# Shaping a helical minibinder against an archaeal phosphoglycolate phosphatase

The starting design is a 76-residue minibinder built from two helices, and the model cannot settle on where it sits on its target, an archaeal phosphoglycolate phosphatase. Nothing here was tested at the bench: all structures and effects on binding are computed.

Target: MDVGKMRKTIISPSIEVVAFDVYGVILATTDEKAPRKGIIRLLDEGTWEGLTFCTCSDALTEDVLSGLNKADINPRYFDNFFKMPRKGANFNKQPKDFLPILKYYNLLKEPNKLLVIGDRKERDINPALKLGCQAIHVPMYYKRSSNIDINNYVKFLQK

Starting binder: MSLEILKLQEKFVKEDIKDNKKFFREALKEIRKRNKGGSSSSEEFARLRKRFYINQRRLKKRLKRVRAQLKEEERQ

In silico complex, binder last:
Amino acid sequence: MDVGKMRKTIISPSIEVVAFDVYGVILATTDEKAPRKGIIRLLDEGTWEGLTFCTCSDALTEDVLSGLNKADINPRYFDNFFKMPRKGANFNKQPKDFLPILKYYNLLKEPNKLLVIGDRKERDINPALKLGCQAIHVPMYYKRSSNIDINNYVKFLQK
Amino acid sequence: MSLEILKLQEKFVKEDIKDNKKFFREALKEIRKRNKGGSSSSEEFARLRKRFYINQRRLKKRLKRVRAQLKEEERQ
């Protein structure tokens, strides 16, 4: 096995906190709530590298915890579970507010240390970038046939 | 956040602190085995110790935050 030649690159070593959208990123959006391929490996490797993980979901925190349990994803991976309010009829195109996450982790002056991982450009990616955060857009995971390994898009650099 | 969730988070953080210490000790044993009479493992050893310390400090800060949130929730 060629372990020493595996890439541990791409994501800036400045990242300290990673905020995940849940449905469409970690879990399928269907009622099965199946785990995304590669998510456990990503969480294990990031935890070992000293990263802090949290979630930023439109769903209630209790629903997020239930979904993680059904998918056999240990909620211990996550430091906090932030709830994003839904405002108005067209909320999918309304930006999430990542300021509370930046404030919670004392990153207001260093927003580039927060990485947002989401599947919706207007709700997840664009508002993160506007605040100076880093962001990675991943394809939506809506059912098992669309289960693309998250490690194809997110790789943490060894610190 | 509900009191039940906060208590669960406190439990998780306590276990993570224990697990970080356990992983550090096991990794030290592995380094020592590879370096019998060992010469040049000082950088690997220092990196492992640094990672342990960074993670312990992060986890202890999290524990303080969870406990502060528990106190605030119990006042309600």
């Amino acid at each position: 096995m060629d372990v020493g030649k595996m890439r541990k690159t791409i994501i800036s070593p400045s990242i300290e906190v990673v905020a995940f959208d849940v449905y469409g990123v970690i879990l399928a959006t269907t009622d099965e709530k199946a785990p995304r391929k590669g998510i456990i490996r990503l969480l294990d490797e990031g935890t070992w590298e000293g990263l802090t993980f949290c979630t930023c979901s439109d769903a209630l925190t209790e629903d997020v915890l239930s979904g993680l349990n059904k998918a056999d994803i240990n909620p211990r991976y996550f430091d906090n579970f932030f709830k994003m309010p839904r405002k108005g009829a067209n909320f999918n195109k309304q930006p999430k507010d990542f300021l509370p996450i930046l404030k919670y982790y004392n990153l207001l002056k260093e927003p580039n240390k927060l990485l947002v991982i989401g599947d919706r450009k207007e709700r997840d990616i664009n508002p993160a970038l506007k605040l100076g955060c880093q962001a990675i857009h991943v394809p939506m995971y809506y059912k098992r046939s669309s289960n693309i390994d998250i490690n194809n898009y997110v790789k943490f650099l060894q610190k | 956040m509900s009191l039940e969730i906060l208590k669960l988070q406190e439990k998780f953080v306590k276990e993570d602190i224990k697990d970080n210490k356990k992983f550090f000790r096991e990794a030290l044993k592995e380094i020592r085995k590879r370096n019998k009479g060992g010469s040049s493992s000082s950088e690997e050893f220092a990196r492992l110790r640094k990672r342990f310390y960074i993670n312990q400090r992060r986890l202890k800060k999290r524990l303080k935050r969870v406990r502060a949130q528990l106190k605030e929730e119990e006042r309600q």

Each trial makes one or more swaps in the binder and is compared with the running best.

## 1. What do tryptophan at 9 and arginine at 60 do?

With p.Gln9Trp + p.Lys60Arg, predicted affinity is higher, and the variant becomes the running best. The binder now has a defined pose. Trp9, in the first helix, packs against the target's Pro75 and Phe81 and hydrogen-bonds to its Phe78 backbone. An indole suits such a spot, offering both a broad nonpolar face and an NH donor. Arg60, in the second helix, makes no lasting contact, so Trp9 is the likelier cause, though neither swap is tested alone.

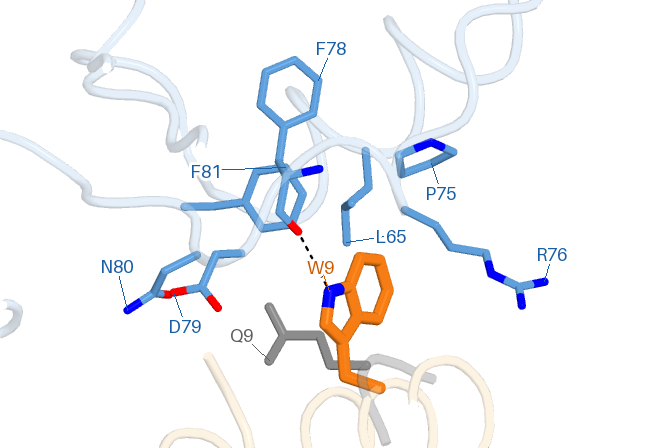
The p.Gln9Trp swap near target Pro75, Phe78 and Phe81, with the old side chain gray, the new one orange and target residues blue. Here and below, any dashes link polar atoms that lie close in one sampled model; the text counts only contacts that most of the models share.

## 2. How do leucine at 5 and isoleucine at 35 fare?

The pair p.Ile5Leu + p.Asn35Ile scores above the running best and is kept. Both are in the first helix. Position 5 rests against the target's Leu65 before and after, while position 35 has no stable contact either way. The contacts leave the gain unexplained, although both new residues generally favor helices more than those they replace.

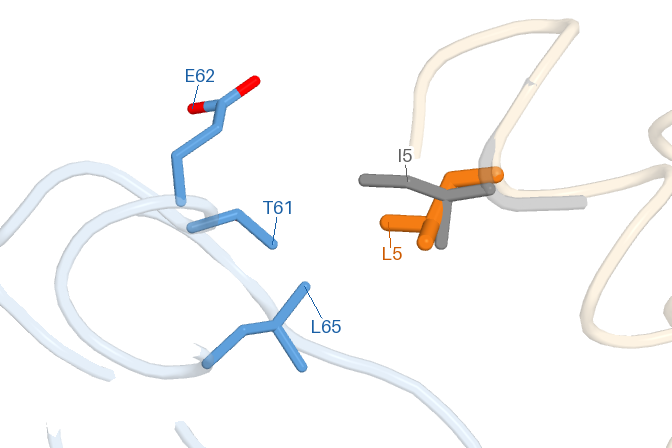
The p.Ile5Leu swap beside target Thr61, Glu62 and Leu65.

## 3. What does a longer amide at 55 change?

The swap p.Asn55Gln is computed to be favorable and carries forward. From the second helix, Asn55 hydrogen-bonds to the backbone of target Trp48, whereas Gln55 reaches the backbone of Thr47 as well. The binder's Arg51 also gains a hydrogen bond to the backbone of target Lys159. The extra methylene probably lets the same amide group reach its partners more comfortably.

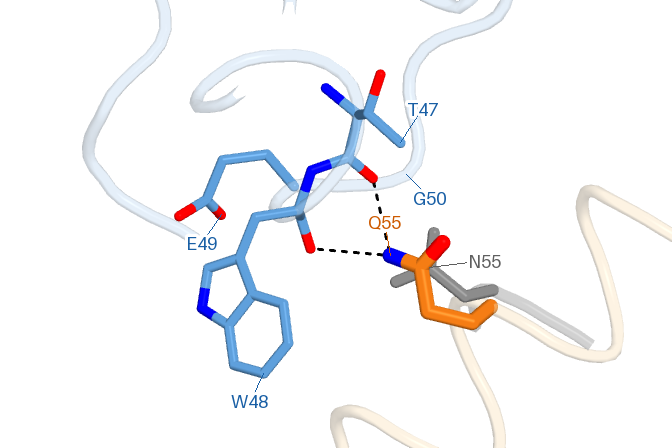
The p.Asn55Gln swap with target residues Thr47 to Gly50.

## 4. What happens when 54, 58 and 66 change together?

Predicted affinity is much lower with p.Ile54Phe + p.Arg58Lys + p.Val66Ala, and these second-helix swaps are dropped. Phe54 lies against target Gly50, which Ile54 only grazes. Lys58 meets Gly50 as arginine does, and position 66 remains without a partner.

The losses come in and around the first helix. Binder Met1 leaves target Asn80, Trp9 loses its bond to target Phe78, and Phe12 loses its backbone bond to target Arg76. New contacts from Trp9 to target Arg76 and from Gln69 to target Tyr104 apparently fail to compensate. The binder may have shifted slightly, but no single swap can be blamed.

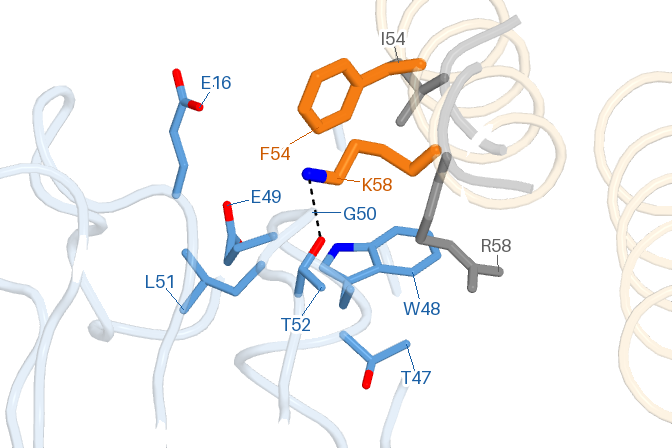
The p.Arg58Lys and p.Ile54Phe swaps near target Trp48, Glu49 and Gly50.

## 5. How does the design respond to new residues at 12, 62 and 66?

The combination p.Phe12Leu + p.Arg62Gln + p.Val66Thr scores above the running best and replaces it. Leu12 still leans on target Arg76, without the backbone hydrogen bond Phe12 makes. Arg62 forms a salt bridge with target Asp79 and bonds to the Arg76 and Phe78 backbones; Gln62 instead hydrogen-bonds to Arg76 while staying packed against Asp79. Position 66 still has no steady partner.

Elsewhere, binder Trp9 gains packing with target Arg76, and binder Glu15 loses its salt bridge to that residue. A neutral amide may sit more easily beside the target's arginine than another positive charge, but the credit belongs to the set. Losing salt bridges need not lower predicted affinity.

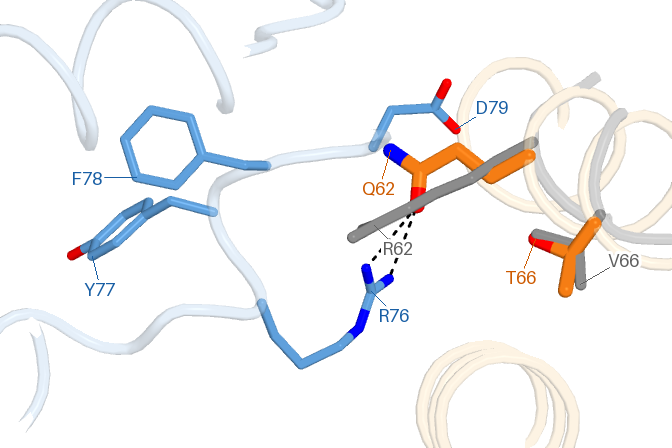
The p.Arg62Gln and p.Val66Thr swaps near target Arg76, Phe78 and Asp79.

## 6. What about histidine at 24, glutamate at 58 and asparagine at 62?

Together, p.Phe24His + p.Arg58Glu + p.Gln62Asn are computed to be strongly unfavorable and are discarded. The model no longer finds a reliable pose. In the running best, Phe24 in the first helix packs against target Trp48, Arg58 covers target Gly50, and Gln62 engages target Arg76 and Asp79. A more polar ring, a reversed charge near the target's Glu49 and a shorter amide could each contribute.

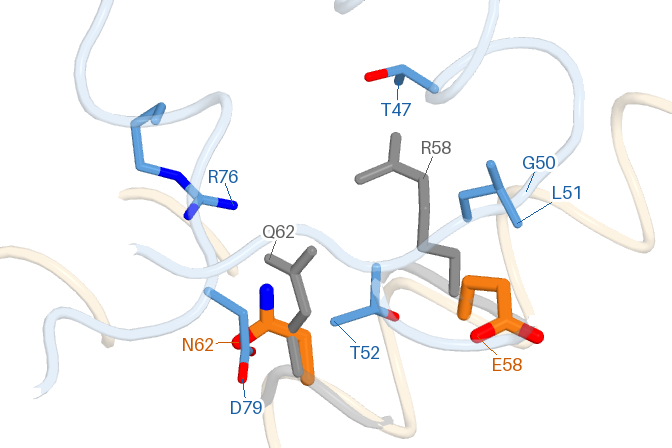
The p.Gln62Asn and p.Arg58Glu swaps, overlaid on the earlier pose, with target Gly50, Arg76 and Asp79.

## 7. What does aspartate do at position 2?

Predicted affinity is essentially unchanged by p.Ser2Asp, so serine stays. Neither residue holds a contact with the target from this loop position. Both can cap the start of a helix, which may make them interchangeable here.

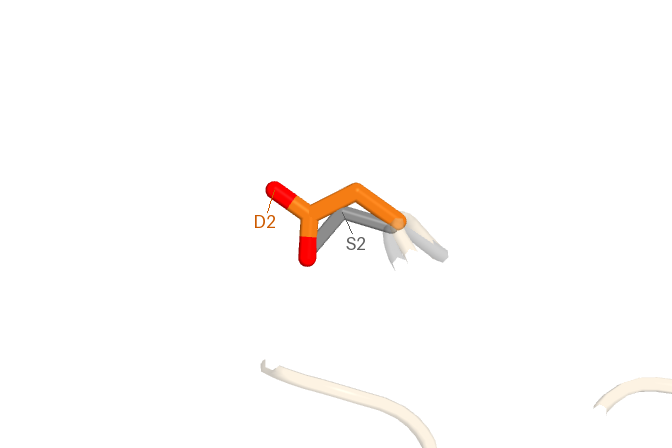
A close-up of p.Ser2Asp, with no target residue near enough to draw.

## 8. How do glutamates at 9 and 13 play out?

The variant p.Trp9Glu + p.Val13Glu scores far below the running best and is set aside. The binder adopts a different pose, in which neither glutamate keeps hold of the target. Val13 only brushes target Arg76, but Trp9 packs against Pro75, Arg76 and Phe81 and bonds to the Phe78 backbone. A carboxylate can replace neither the ring nor its donor, so losing tryptophan is probably the larger cost.

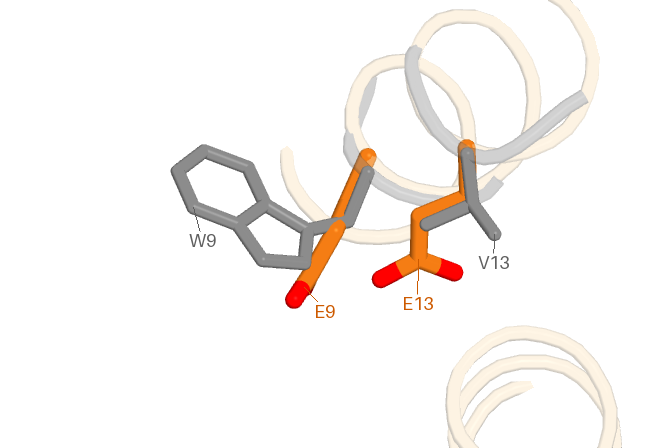
The p.Trp9Glu and p.Val13Glu swaps, with the old binder overlaid on the new pose and no target residue near enough to draw.

## 9. What follows from alanine at 75?

The swap p.Arg75Ala is computed to be neutral and is not kept. At this end of the second helix, neither side chain engages the target, so there is little interface to gain or lose.

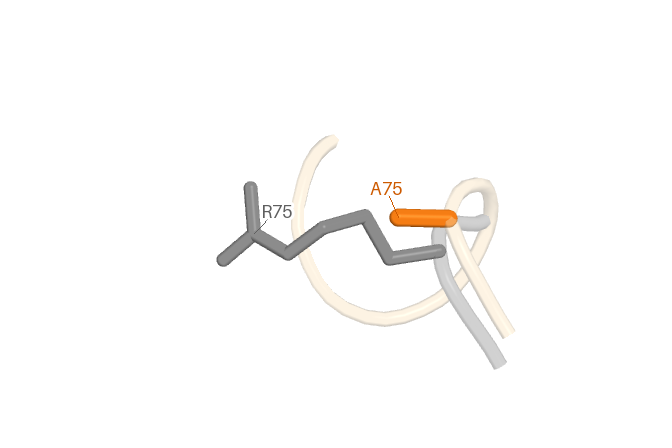
A close-up of p.Arg75Ala, with no target residue within drawing range.

## 10. And with tyrosine at 50 as well?

The pair p.Lys50Tyr + p.Arg75Ala scores level with the running best, which stands. Position 75 is again out of contact. In the second helix, lysine and tyrosine at 50 both just skim target Lys159, probably too lightly for charge or aromaticity to matter.

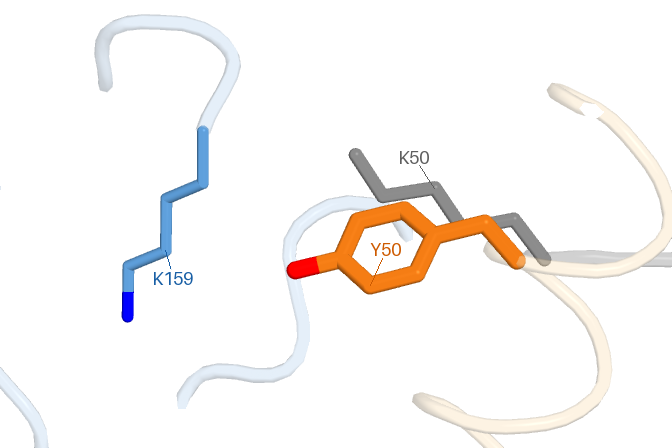
The p.Lys50Tyr swap beside target Lys159.

## 11. What comes of swaps at 4, 37 and 39?

With p.Glu4Pro + p.Gly37Asp + p.Ser39Glu, predicted affinity stays about the same, and none is retained. Positions 4 and 37 lie at opposite ends of the first helix, and 39 is in the connecting loop. None has a steady target contact before or after. Proline is often tolerated in a helix's first turn, which may explain its mild showing.

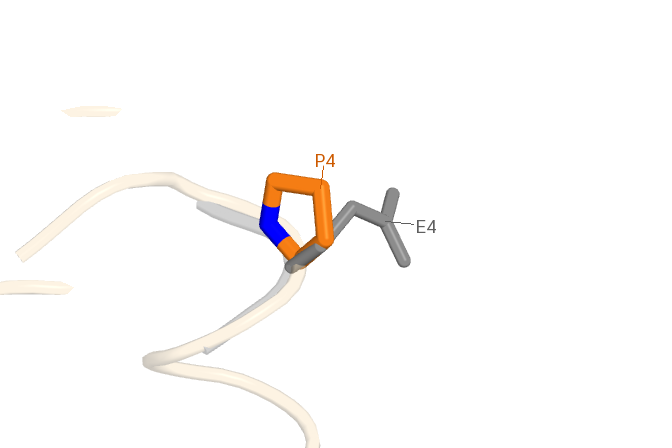
A close-up of p.Glu4Pro, with no target residue close enough to show.

## 12. How do methionine at 24 and alanine at 59 compare?

The swaps p.Phe24Met + p.Leu59Ala give much lower predicted affinity and are dropped. Met24 loses the packing that Phe24 has with target Trp48, and Ala59 loses leucine's glancing contact with target Arg76. Binder Arg58 does gain a hydrogen bond to the backbone of target Leu51. A flexible methionine may be a poor substitute for ring-against-ring packing, though trimming Leu59 could also loosen the binder's own fold.

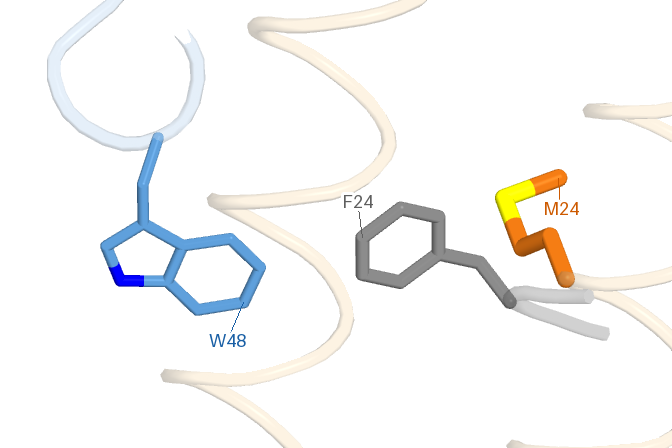
The p.Phe24Met swap next to target Trp48.

## 13. What do tyrosines at 1 and 13 bring?

The design with p.Met1Tyr + p.Val13Tyr scores far below the running best and is not carried forward. It has no dependable pose. Beforehand, Met1 tucks against target Asn80 and Phe81, and Val13 grazes target Arg76. Bulky rings may crowd either spot, but without a pose that remains a guess.

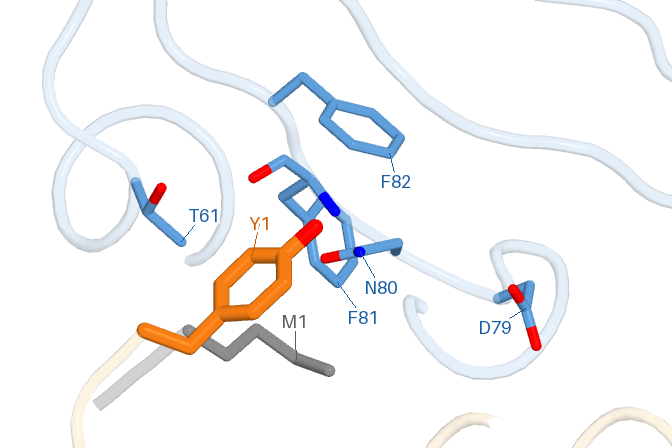
The p.Met1Tyr swap, overlaid on the earlier pose, near target Asn80 and Phe81.

## 14. What about phenylalanine at 58 with glutamate at 59?

The pair p.Arg58Phe + p.Leu59Glu is computed to be highly unfavorable, leaving the running best in place. Again the model cannot place the binder with confidence. Arg58's flexible chain lies over target Gly50, where a rigid ring may fit poorly. Leu59 hardly meets target Arg76, so a charge there might instead disturb packing within the binder. The two effects cannot be separated.

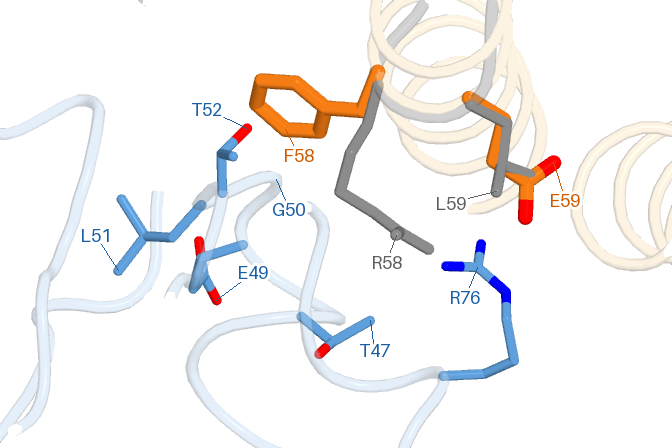
The p.Arg58Phe and p.Leu59Glu swaps, overlaid on the earlier pose, with target Gly50 and Arg76.

## 15. What does lysine do at 68?

Predicted affinity hardly moves with p.Ala68Lys, and alanine remains. Neither residue makes a lasting target contact from this second-helix position, so the added charge probably just faces solvent.

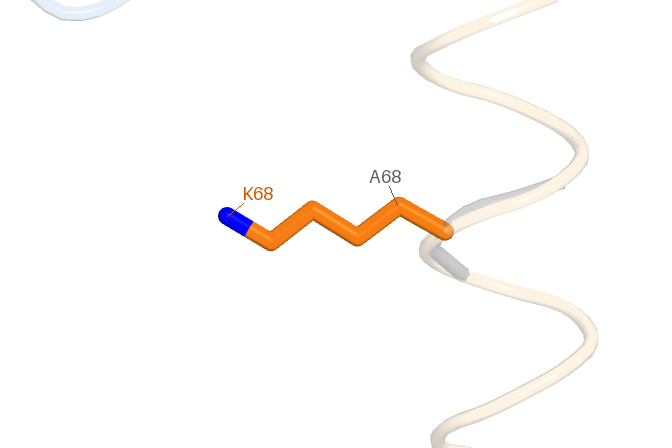
A close-up of p.Ala68Lys, with no target residue near enough to appear.

## 16. What happens with arginine at 9 and leucines at 51 and 58?

Predicted affinity is far lower for p.Trp9Arg + p.Arg51Leu + p.Arg58Leu, and the set is discarded. No convincing pose remains. The swaps remove Trp9's ring from target Pro75 and Phe81 and alter the residue covering target Gly50. They also remove Arg51, which packs against target Trp48, bonds to the Trp48 and Lys159 backbones, and forms a salt bridge with Glu49. Leucine's side chain cannot make those polar interactions. Both helices probably lose their grip at once.

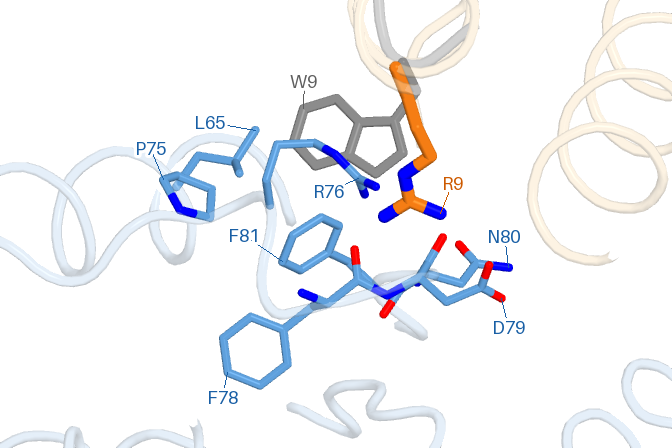
The p.Trp9Arg swap, overlaid on the earlier pose, among target Pro75, Arg76, Phe78 and Phe81.

## 17. How do aspartate at 1, isoleucine at 13 and asparagine at 55 fare?

The variant p.Met1Asp + p.Val13Ile + p.Gln55Asn scores well below the running best, a large drop, and is not kept. Asp1 gives up methionine's packing against target Asn80 and Phe81, while Ile13 brushes target Arg76 as valine does. Asn55 merely skims target Thr47 and Trp48, without glutamine's hydrogen bonds.

Binder Trp9 also loses its bond to target Phe78, and binder Phe24 and Arg51 lose their packing and backbone bond, respectively, to target Trp48. The shorter amide is a plausible cause given trial 3, but Asp1 may share the blame.

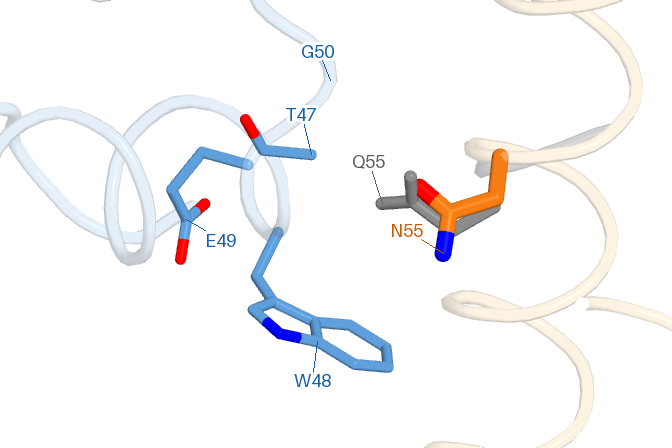
The p.Gln55Asn swap with target Thr47, Trp48, Glu49 and Gly50.

## What does this target want from a binder?

The overall best is the design from trial 5, carrying p.Ile5Leu + p.Gln9Trp + p.Phe12Leu + p.Asn35Ile + p.Asn55Gln + p.Lys60Arg + p.Arg62Gln + p.Val66Thr. Its predicted affinity is far higher than the start's, and its modelled interface is confident.

Final binder: MSLELLKLWEKLVKEDIKDNKKFFREALKEIRKRIKGGSSSSEEFARLRKRFYIQQRRLRKQLKRTRAQLKEEERQ

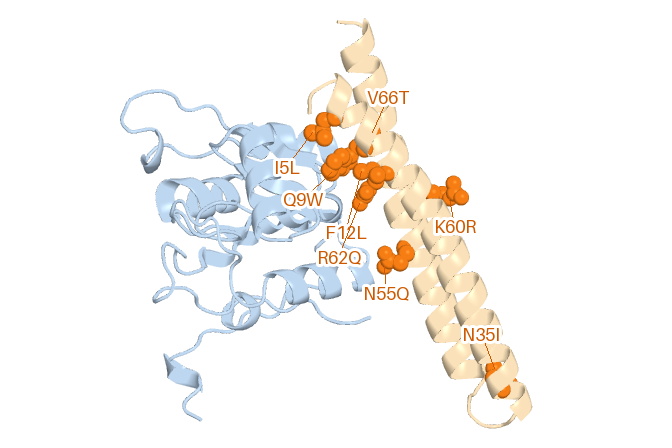
The whole final complex, with the target pale blue, the binder pale orange and side chains that differ from the start as orange spheres.

Along the first helix and its tip, the predictions favor nonpolar packing. Trp9 sits against target Pro75, Arg76 and Phe81 and bonds to the Phe78 backbone. Around it, Met1 meets target Asn80 and Phe81, Leu5 meets target Leu65, and Leu12 meets target Arg76, which also pairs with binder Asp16. Farther along, Phe24 sets an aromatic ring against target Trp48.

On the second helix, they favor long polar side chains. Arg51 and Gln55 engage the target's Thr47 to Glu49 stretch, and Arg58 covers target Gly50. Gln62 spans target Arg76 and Asp79. Binder Arg65 pairs with target Asp79 and packs against Tyr104 and Tyr105, with binder Gln69 also resting on Tyr104.

The predictions argue against charges at 9, shorter amides at 55 and 62, and replacing Met1, Phe24, Arg51, Arg58 or Leu59, although most of that evidence comes from combined swaps. The swaps tried at 2, 4, 37, 39, 50, 68 and 75 change little, making those positions the likeliest places for other adjustments.